A methionine in a surface loop, beside a helix rich in acidic side chains, marked the binding site on this target, a YslB family protein from Exiguobacterium. The binder was an antibody Fv. Every structure and binding outcome here was estimated by computation, and none was measured.

Target sequence: MSQPTFAIELLRDYVLTDLLGDDYAQVIYWSGKRVARKFPIMTNDELSAFFIEAGWGQLTLLKEKGNKFLFELVPPPSTQEKATGYHQLEAGFLAEQIAGRFQCVAEATPM

Starting design: VH: EVQLQQSGAELVRPGASVKLSCTASGFTFSLYIVHWVKQRPEQGLEWIGRINAYNGDTRYAPKFQDKATITADTSSNTAYLQLSSLTSEDTAVYYCTRPAISPDTYKDYWGQGTTLTVSS VL: DIQMTQTTSSLSASLGDRVTISCRASQDIKNTLNWYQQKPDGTVKLLIYYTSRLTSGVPSRFSGSGSGTDYSLTISNLEQEDIATYFCQQVYSTPWTFGGGTKVEIK

Computed backbone of the complex, before any changes:
């Protein structure tokens, strides 16, 4: 069963963007970290399943080298044309999951 | 009701191959990761590998790389474990399992297990 | 591979006892540790994930703790239904490995 696109669009595209304004990217990134602390995930496979269940798209680990991770996110069609800062929620969530798993400080940069 | 239903017990000869099945009901199989686990009384639990049913990607423990093949058929909501070149070391109970992913429940699901006996 | 060791293979305790089961990893696993319960009929379920987090429906008499290489599962008030074998599992690096199990029986 696919995720309800309208519900996600209403919340992220209209409600949250209106409430947060110019601070959207920064605030939503930190909110992603807070969500990750509520739902800690220990493996990359479980992360990928969570992303699909949350309606965030397909997450794939492309490369792990040293202390850096390169993930690819293929978002659902409804969000593929959004501004660069739109996916900061997913970025903050992912950064905090890595930080918790390896007991370190981690930051993520969407490209 | 969410369940993983596994195929029935198998009795096979050494050298043969067998294919065990695990069918999901109550959830959309293509959204999940399925793991296979082997249990022998003296050896405990061993992770065999897993398949990402969404994209077909598989990973195996090195011990099982040349023994096991994991596949999935999303149209029938079924994952498979094929074991080749069977020996007495393959006599075990085999479980399929779906790890927890739901934030509200955080509950895993295990099949009932399939007993494989390889008679020498 | 990371080895997980449960040195106690079985233990007997009385109803109401506090029972502690130990698990040691061959290297630091950064708290990425699960505890599973297997009932005598073979049914398996995840009790505790990420060292100390209870899964849905697990009674509060179960708790988990530890860090680094040393982890434990505690049953604060042993009940008849807690007769089972308990396995730890690391998910820090593949292959995911399990401890040998600790069987809990009532005296």
């Amino acid at each position: 069963m696919s995720q309800p696109t309208f519900a996600i669009e209403l919340l992220r595209d209209y409600v949250l963007t209106d409430l947060l304004g110019d601070d959207y990217a920064q605030v939503i990134y930190w909110s992603g970290k807070r969500v990750a602390r509520k739902f800690p995930i220990m493996t990359n496979d479980e992360l990928s399943a969570f992303f699909i269940e949350a309606g965030w798209g397909q997450l794939t680990l492309l490369k792990e080298k040293g202390n850096k991770f390169l993930f690819e996110l293929v978002p659902p069609p409804s969000t593929q044309e959004k501004a660069t800062g739109y996916h900061q929620l997913e970025a903050g969530f992912l950064a905090e999951q890595i930080a918790g798993r390896f007991q370190c400080v981690a930051e993520a940069t969407p490209m | 009701e969410v369940q993983l239903q596994q195929s029935g017990a198998e009795l096979v000869r050494p050298g043969a191959s067998v294919k065990l099945s695990c069918t999901a009901s109550g959830f959309t199989f293509s959204l999940y990761i399925v793991h296979w686990v082997k249990q022998r009384p003296e050896q405990g639990l061993e992770w065999i590998g897993r398949i990402n049913a969404y994209n077909g990607d598989t990973r195996y423990a090195p011990k099982f790389q040349d023994k096991a093949t994991i596949t999935a058929d999303t149209s029938s909501n079924t994952a498979y474990l094929q074991l080749s070149s069977l020996t007495s070391e393959d006599t075990a109970v085999y479980y399929c399992t779906r790890p927890a992913i739901s934030p509200d429940t955080y509950k895993d699901y295990w099949g009932q297990g399939t007993t494989l006996t390889v008679s020498s | 591979d990371i080895q997980m060791t449960q040195t106690t293979s079985s233990l007997s305790a009385s109803l109401g006892d506090r029972v502690t089961i130990s698990c040691r990893a061959s290297q630091d696993i950064k708290n990425t540790l699960n505890w599973y319960q297997q009932k005598p009929d073979g049914t398996v379920k995840l009790l505790i994930y990420y060292t100390s987090r209870l899964t849905s429906g697990v009674p509060s008499r179960f708790s988990g703790s530890g860090s680094g290489t040393d982890y434990s599962l505690t049953i604060s008030n042993l009940e008849q239904e807690d007769i089972a074998t308990y396995f730890c599992q690391q998910v820090y690096s593949t292959p995911w490995t399990f401890g040998g199990g600790t069987k809990v029986e009532i005296k």

Numbering is sequential along each chain. H: and L: mark the binder's heavy and light chains, and target residues have no prefix. In the starting design, which served as the first lead, the light chain covered that methionine, M42, and reached G100 to Q103. The heavy chain lay along the helix from D45 to E53.

## Candidate 1: H:Y32K

Once H:Y32K was in the sequence, predicted affinity was about the same. The CDR-H1 tyrosine had only grazed E53, whereas lysine packed against it and formed a salt bridge. H:L31 left I52 and H:P103 left F50, which may have offset the new charge pair. The substitution was set aside.

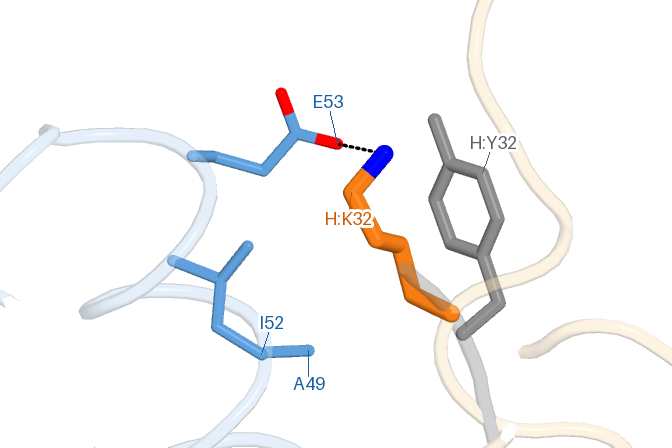
H:Y32K near A49, I52 and E53, with the old side chain gray, the new one orange and target residues blue. Dashes in these pictures mark polar contacts in a single prediction; a bond that most other predictions lack is treated as absent in the text.

## Candidate 2: H:Y54K+L:Y49N+L:V91A

Put simply, H:Y54K+L:Y49N+L:V91A made the modelled binder hold the target far less tightly. H:Y54 had rested on I52 and Q58, L:V91 on M42 and T43, and framework residue L:Y49 had brushed P40 and M42. All three replacements removed hydrophobic surface, but no reliable pose emerged to show which mattered.

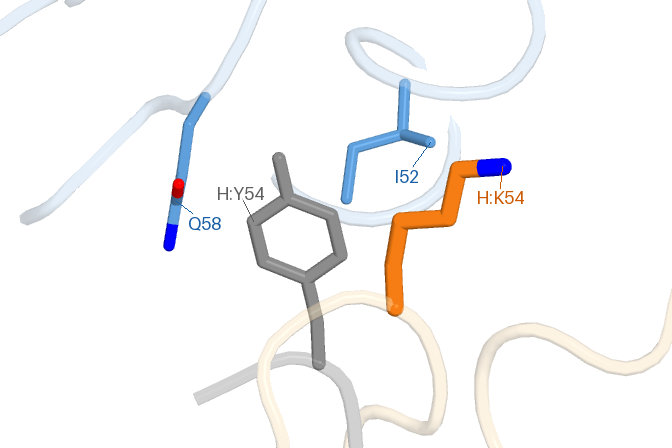
H:Y54K with target residues I52 and Q58.

## Candidate 3: H:Y32K+H:A53T+L:V91L

H:Y32K+H:A53T+L:V91L was worth a look, as it improved predicted binding. H:K32 again paired with E53, position H:53 still made no stable contact, and the CDR-L3 leucine touched T43 but not M42. Nearby, H:I33 reached E46, while H:Y54 gained packing on A49 and a hydrogen bond to E53.

H:Y32K alone had been neutral, and no single substitution could be credited. All three were carried forward as the current lead.

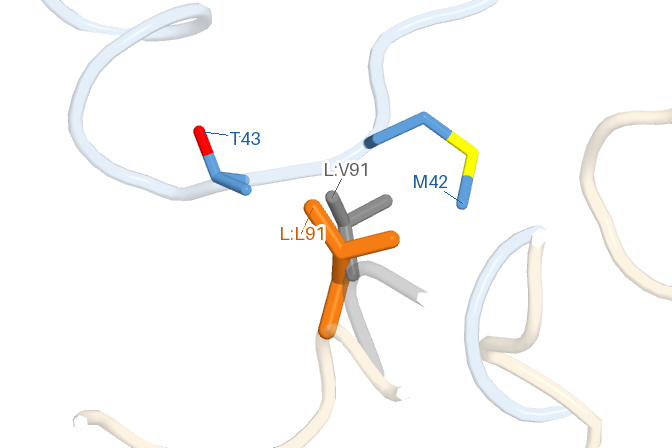
L:V91L with target residues M42 and T43.

## Candidate 4: H:N52M

Predicted binding, given H:N52M, stayed about level. The CDR-H2 asparagine had no lasting contact, and the longer methionine reached D45. H:K32 gained packing on A49 and I52, but H:Y54 lost A49 and its hydrogen bond to E53. The changes apparently balanced, and the asparagine stayed.

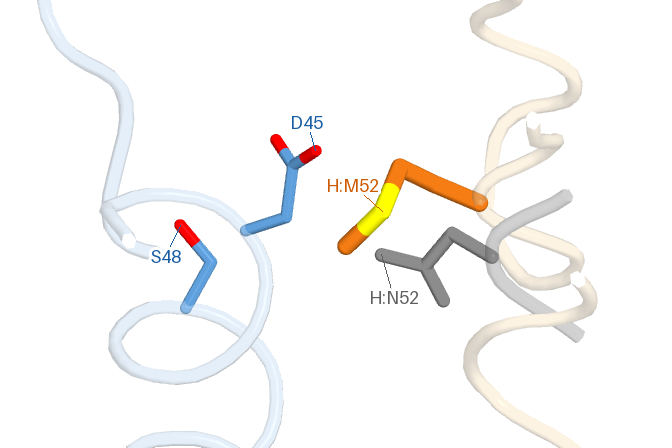
H:N52M with target residues D45 and S48.

## Candidate 5: L:Y92L

With L:Y92L in the sequence, computed affinity was lower. The CDR-L3 tyrosine had packed against F102, while leucine found no steady partner, and H:I33 also lost E46. An aromatic ring probably reached the target's phenylalanine better than a shorter, branched side chain could.

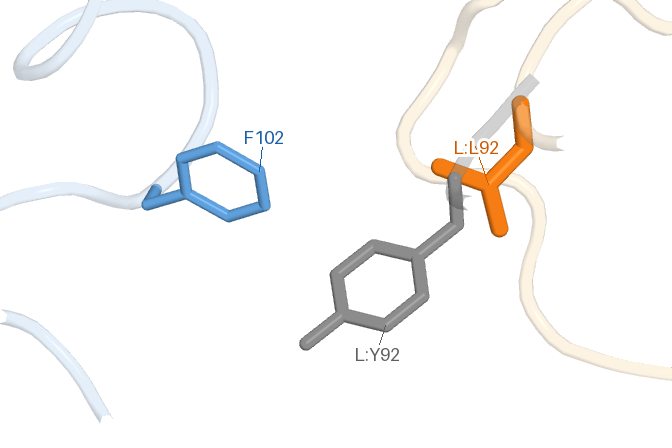
L:Y92L with target residue F102.

## Candidate 6: L:Y50N

In short, L:Y50N made the binder grip more tightly in the model. The CDR-L2 tyrosine had packed on M42 and R101 and hydrogen-bonded to the backbone of G100 and R101. Asparagine kept the M42 contact and the G100 bond, while L:T32 gained F102 and H:I101 gained E53.

The smaller side chain may have let neighboring loops settle closer without giving up the G100 anchor. This became the current lead.

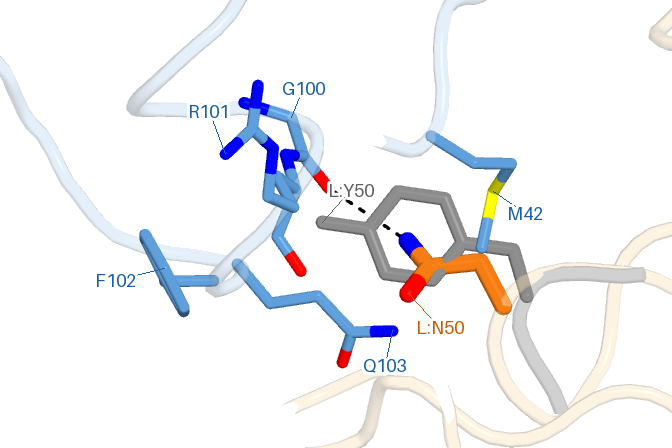
L:Y50N with target residues M42, G100, R101, F102 and Q103.

## Candidate 7: H:N52M

H:N52M merited another look, as it sharply impaired predicted binding in the current lead. Methionine again reached D45, and H:Y54 again lost its hydrogen bond to E53. This time H:L31 also came away from E46 and A49. The contacts did not fully explain the difference from candidate 4, but the substitution's effect appeared to depend on its background.

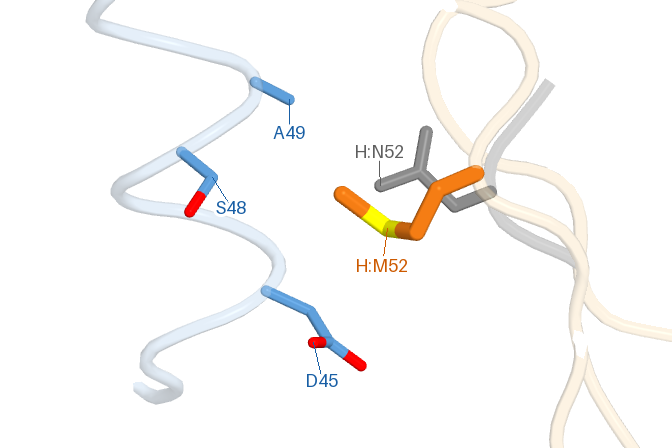
H:N52M with target residues D45, S48 and A49.

## Candidate 8: H:I101E

Modelled binding, given H:I101E, dropped steeply. The CDR-H3 isoleucine had packed against F39, F50 and E53. Glutamate gave up that packing and placed a negative charge near E53, and H:L31 lost E46 and A49. Lost hydrophobic contact and charge repulsion probably both contributed.

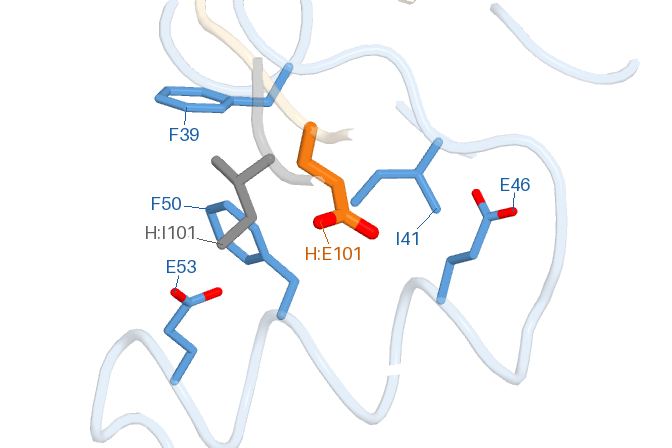
H:I101E with target residues F39, I41, E46, F50 and E53.

## Candidate 9: H:L31I+H:Y54F+H:T105F

Once H:L31I+H:Y54F+H:T105F was introduced, expected affinity was much lower. H:I31 preserved the contacts with E46 and A49, and H:F105 only skimmed P40, much like the threonine before it. H:F54, lacking the hydroxyl, lost the hydrogen bond to E53 and kept only its packing on I52. That was the most visible change, though it was not tested alone.

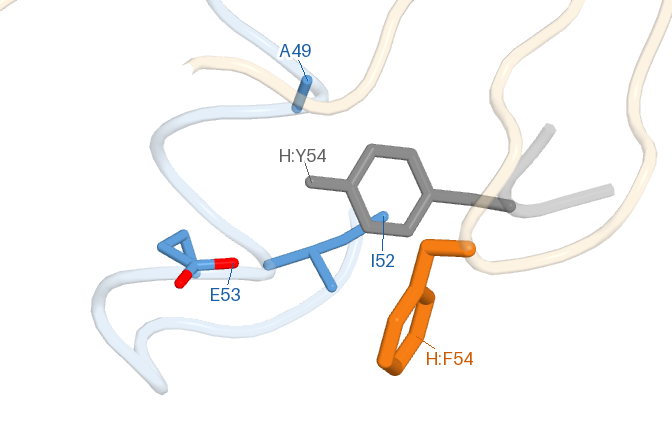
H:Y54F with target residues A49, I52 and E53.

## Candidate 10: L:N31Q

Put plainly, L:N31Q left the binder's predicted hold about as before. The CDR-L1 asparagine had packed against Q103, and the longer glutamine added a hydrogen bond to it. Such a bond may gain little when both amides could otherwise pair with water. The current lead was unchanged.

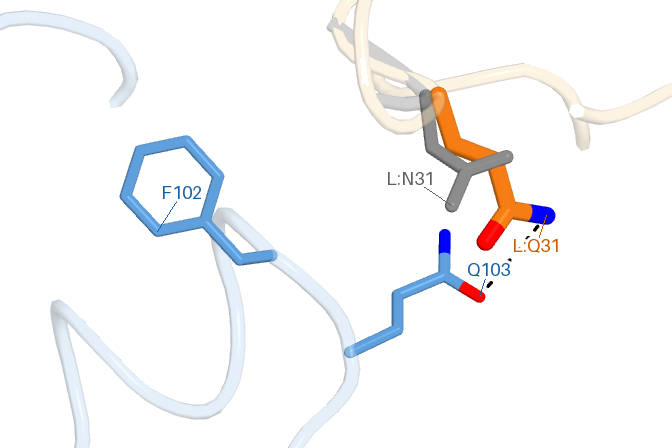
L:N31Q with target residues F102 and Q103.

## Candidate 11: H:T105N+L:N50Y+L:Y92L

H:T105N+L:N50Y+L:Y92L was notable because it greatly weakened computed binding. The pose shifted, H:N105 lost the threonine's faint contacts with K38 and P40, and L:L92 lost F102. The restored L:Y50 added P40 while keeping M42 and the G100 bond. Both light-chain changes had been the less favored option in single comparisons, which fitted the decline.

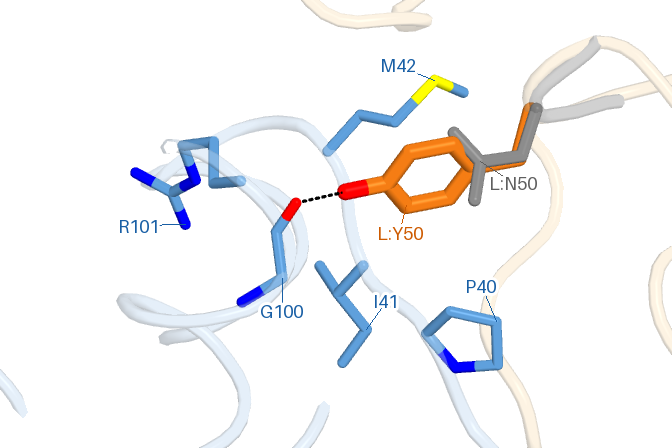
L:N50Y with target residues P40, I41, M42, G100 and R101, the old binder laid onto the new pose.

## Candidate 12: H:I33M+H:Y106F+L:K30G

Predicted binding, given H:I33M+H:Y106F+L:K30G, fell. H:Y106 in CDR-H3 had lain across P40, I41, M42 and E46 and hydrogen-bonded to E46. In the shifted pose, phenylalanine touched only F39. H:M33 kept D45 but lost E46 and A49, and glycine at L:30 had no side chain to lay against F102. Any of these losses could have contributed.

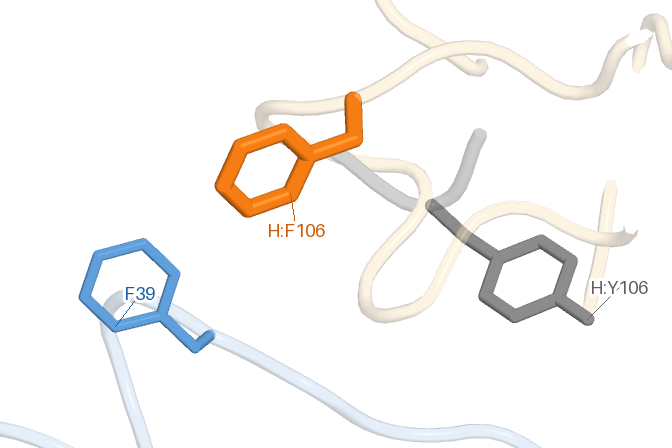
H:Y106F with target residue F39, the old binder laid onto the new pose.

## Candidate 13: H:Y54L+H:P103N+H:Y106K

With H:Y54L+H:P103N+H:Y106K in place, modelled affinity was far lower. H:L54 still covered A49 and I52 but could not hydrogen-bond to E53. H:N103 merely brushed F39, where proline had packed on both K38 and F39. H:K106 held none of the tyrosine's contacts, despite a charge complementary to E46. The individual costs could not be separated.

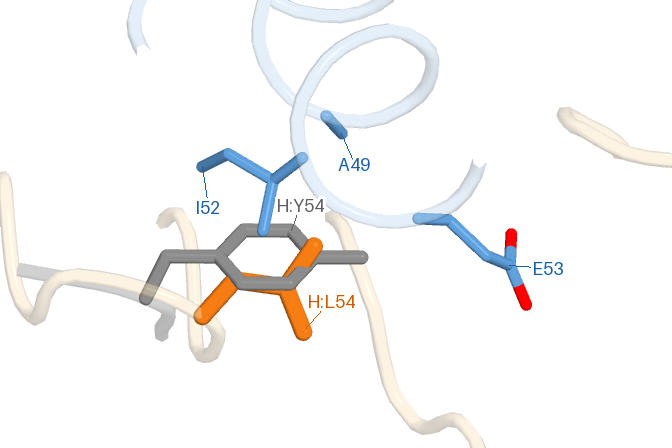
H:Y54L with target residues A49, I52 and E53.

## Candidate 14: H:S102Q

In brief, H:S102Q left the binder attached about as firmly in the prediction. The CDR-H3 serine had sat at the fringe of K38, F39 and P40, and glutamine likewise only grazed K38 and F39. This peripheral position seemed to tolerate a longer polar side chain without benefiting, so serine stayed.

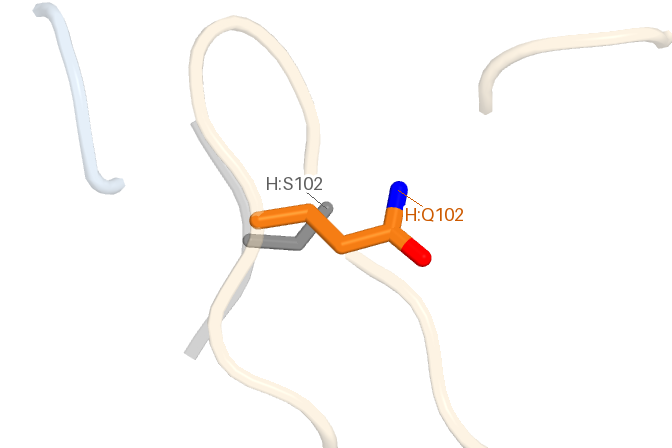
H:S102Q, with no target residue close enough to be drawn.

## Candidate 15: H:I33V+H:S102G+L:Y92N

H:I33V+H:S102G+L:Y92N drew attention because it severely impaired predicted binding. The shorter H:V33 retained D45 and E46 but no longer reached A49, H:G102 remained peripheral, and L:N92 lost F102. A new hydrogen bond from H:H35 to E46 did not compensate. Losing the L:Y92 ring was a plausible contributor, as candidate 5 had suggested.

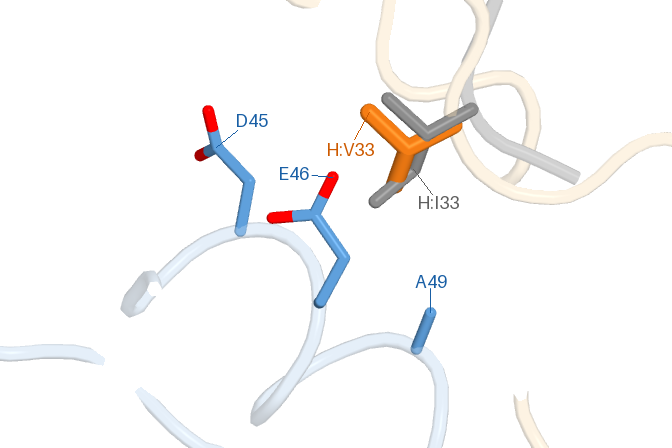
H:I33V with target residues D45, E46 and A49.

## Candidate 16: H:Y106R

Computed binding, given H:Y106R, dropped sharply. Arginine hydrogen-bonded to the backbone of K38, abandoning the tyrosine's packing on P40, I41, M42 and E46 and its bond to E46. H:L31 and H:Y54 also lost helix contacts.

This substitution isolated the position. Since phenylalanine and lysine had also failed to hold those contacts, albeit alongside other changes, the spot probably suited ring and hydroxyl together.

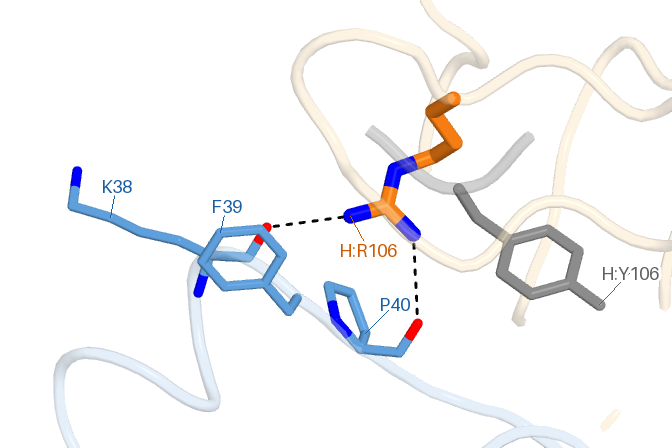
H:Y106R with target residues K38, F39 and P40, the old binder laid onto the new pose.

## Candidate 17: L:N31F

Once L:N31F was in the sequence, predicted affinity was higher. Phenylalanine packed against Q103, as asparagine had, and H:P103 lost K38. The contacts alone did not explain the gain. Since glutamine's added hydrogen bond had made no difference, a broad nonpolar face may have suited Q103 better than an amide. This became the current lead.

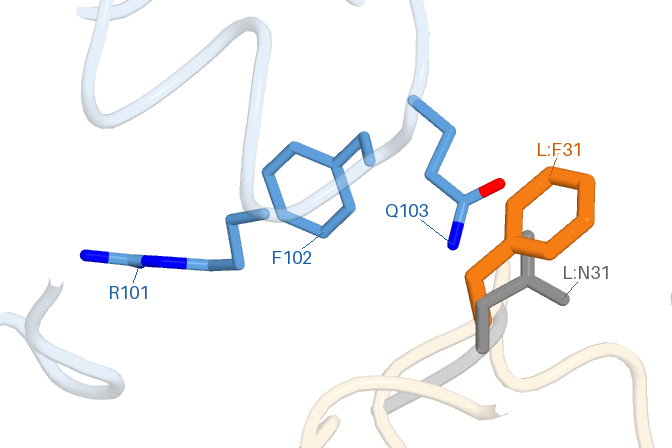
L:N31F with target residues R101, F102 and Q103.

## Candidate 18: H:P99T

Put simply, H:P99T left the modelled binder holding about as tightly as before. The CDR-H3 proline had packed against E46, and threonine hydrogen-bonded to it instead. H:P103 regained K38 and L:L91 reached M42. Trading packing for a polar contact appeared roughly even, and proline was retained.

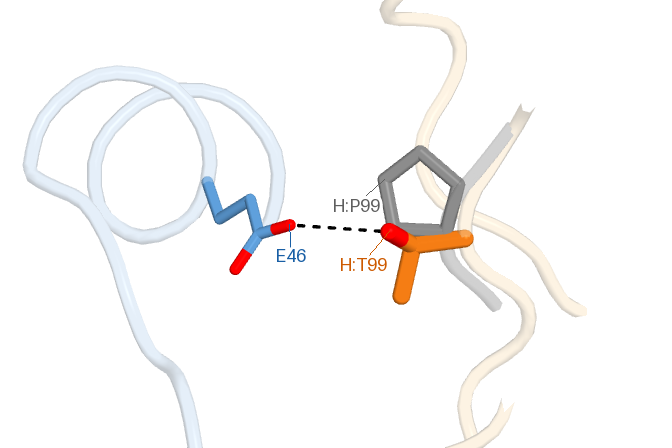
H:P99T with target residue E46.

## The final design

Candidate 17 was the best overall, with predicted binding far stronger than at the start and a confidently modelled interface. It carried H:Y32K+H:A53T+L:N31F+L:Y50N+L:V91L.

Final sequence: VH: EVQLQQSGAELVRPGASVKLSCTASGFTFSLKIVHWVKQRPEQGLEWIGRINTYNGDTRYAPKFQDKATITADTSSNTAYLQLSSLTSEDTAVYYCTRPAISPDTYKDYWGQGTTLTVSS VL: DIQMTQTTSSLSASLGDRVTISCRASQDIKFTLNWYQQKPDGTVKLLIYNTSRLTSGVPSRFSGSGSGTDYSLTISNLEQEDIATYFCQQLYSTPWTFGGGTKVEIK

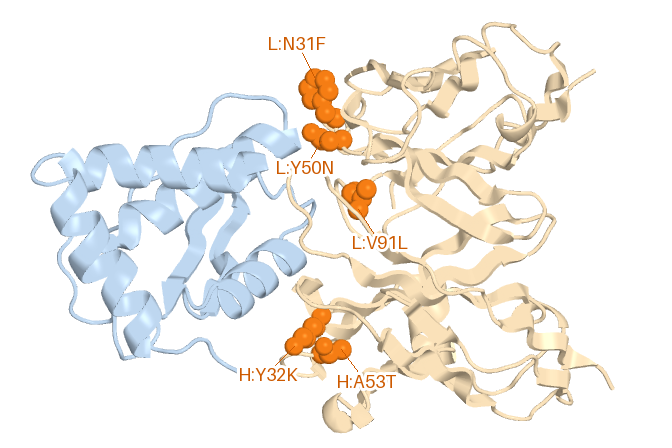
The whole final complex, with the target pale blue, the binder pale orange and side chains that differ from the start as orange spheres.

## What the predictions favored

On the heavy chain, the predictions favored tyrosine at H:106, spanning P40 to M42 and bonding to E46, and a hydrophobic residue at H:101 against F39 and F50. Tyrosine at H:54 and aliphatic side chains at H:31 and H:33 covered the helix, although these were only changed in combinations. H:R50 and H:D104 formed salt bridges with D45 and K38, and L:W96 packed on T43, but none was varied.

On the light chain, they favored aromatic rings at L:92 against F102 and at L:31 against Q103. At L:50, asparagine was preferred to tyrosine, touching M42 and bonding to the G100 backbone.

They argued against a negative charge at H:101, a positive charge at H:106, losing the ring at L:92, and methionine at H:52 alongside L:N50. Adding a salt bridge at H:32 or a hydrogen bond at L:31 or H:99 brought no predicted gain by itself.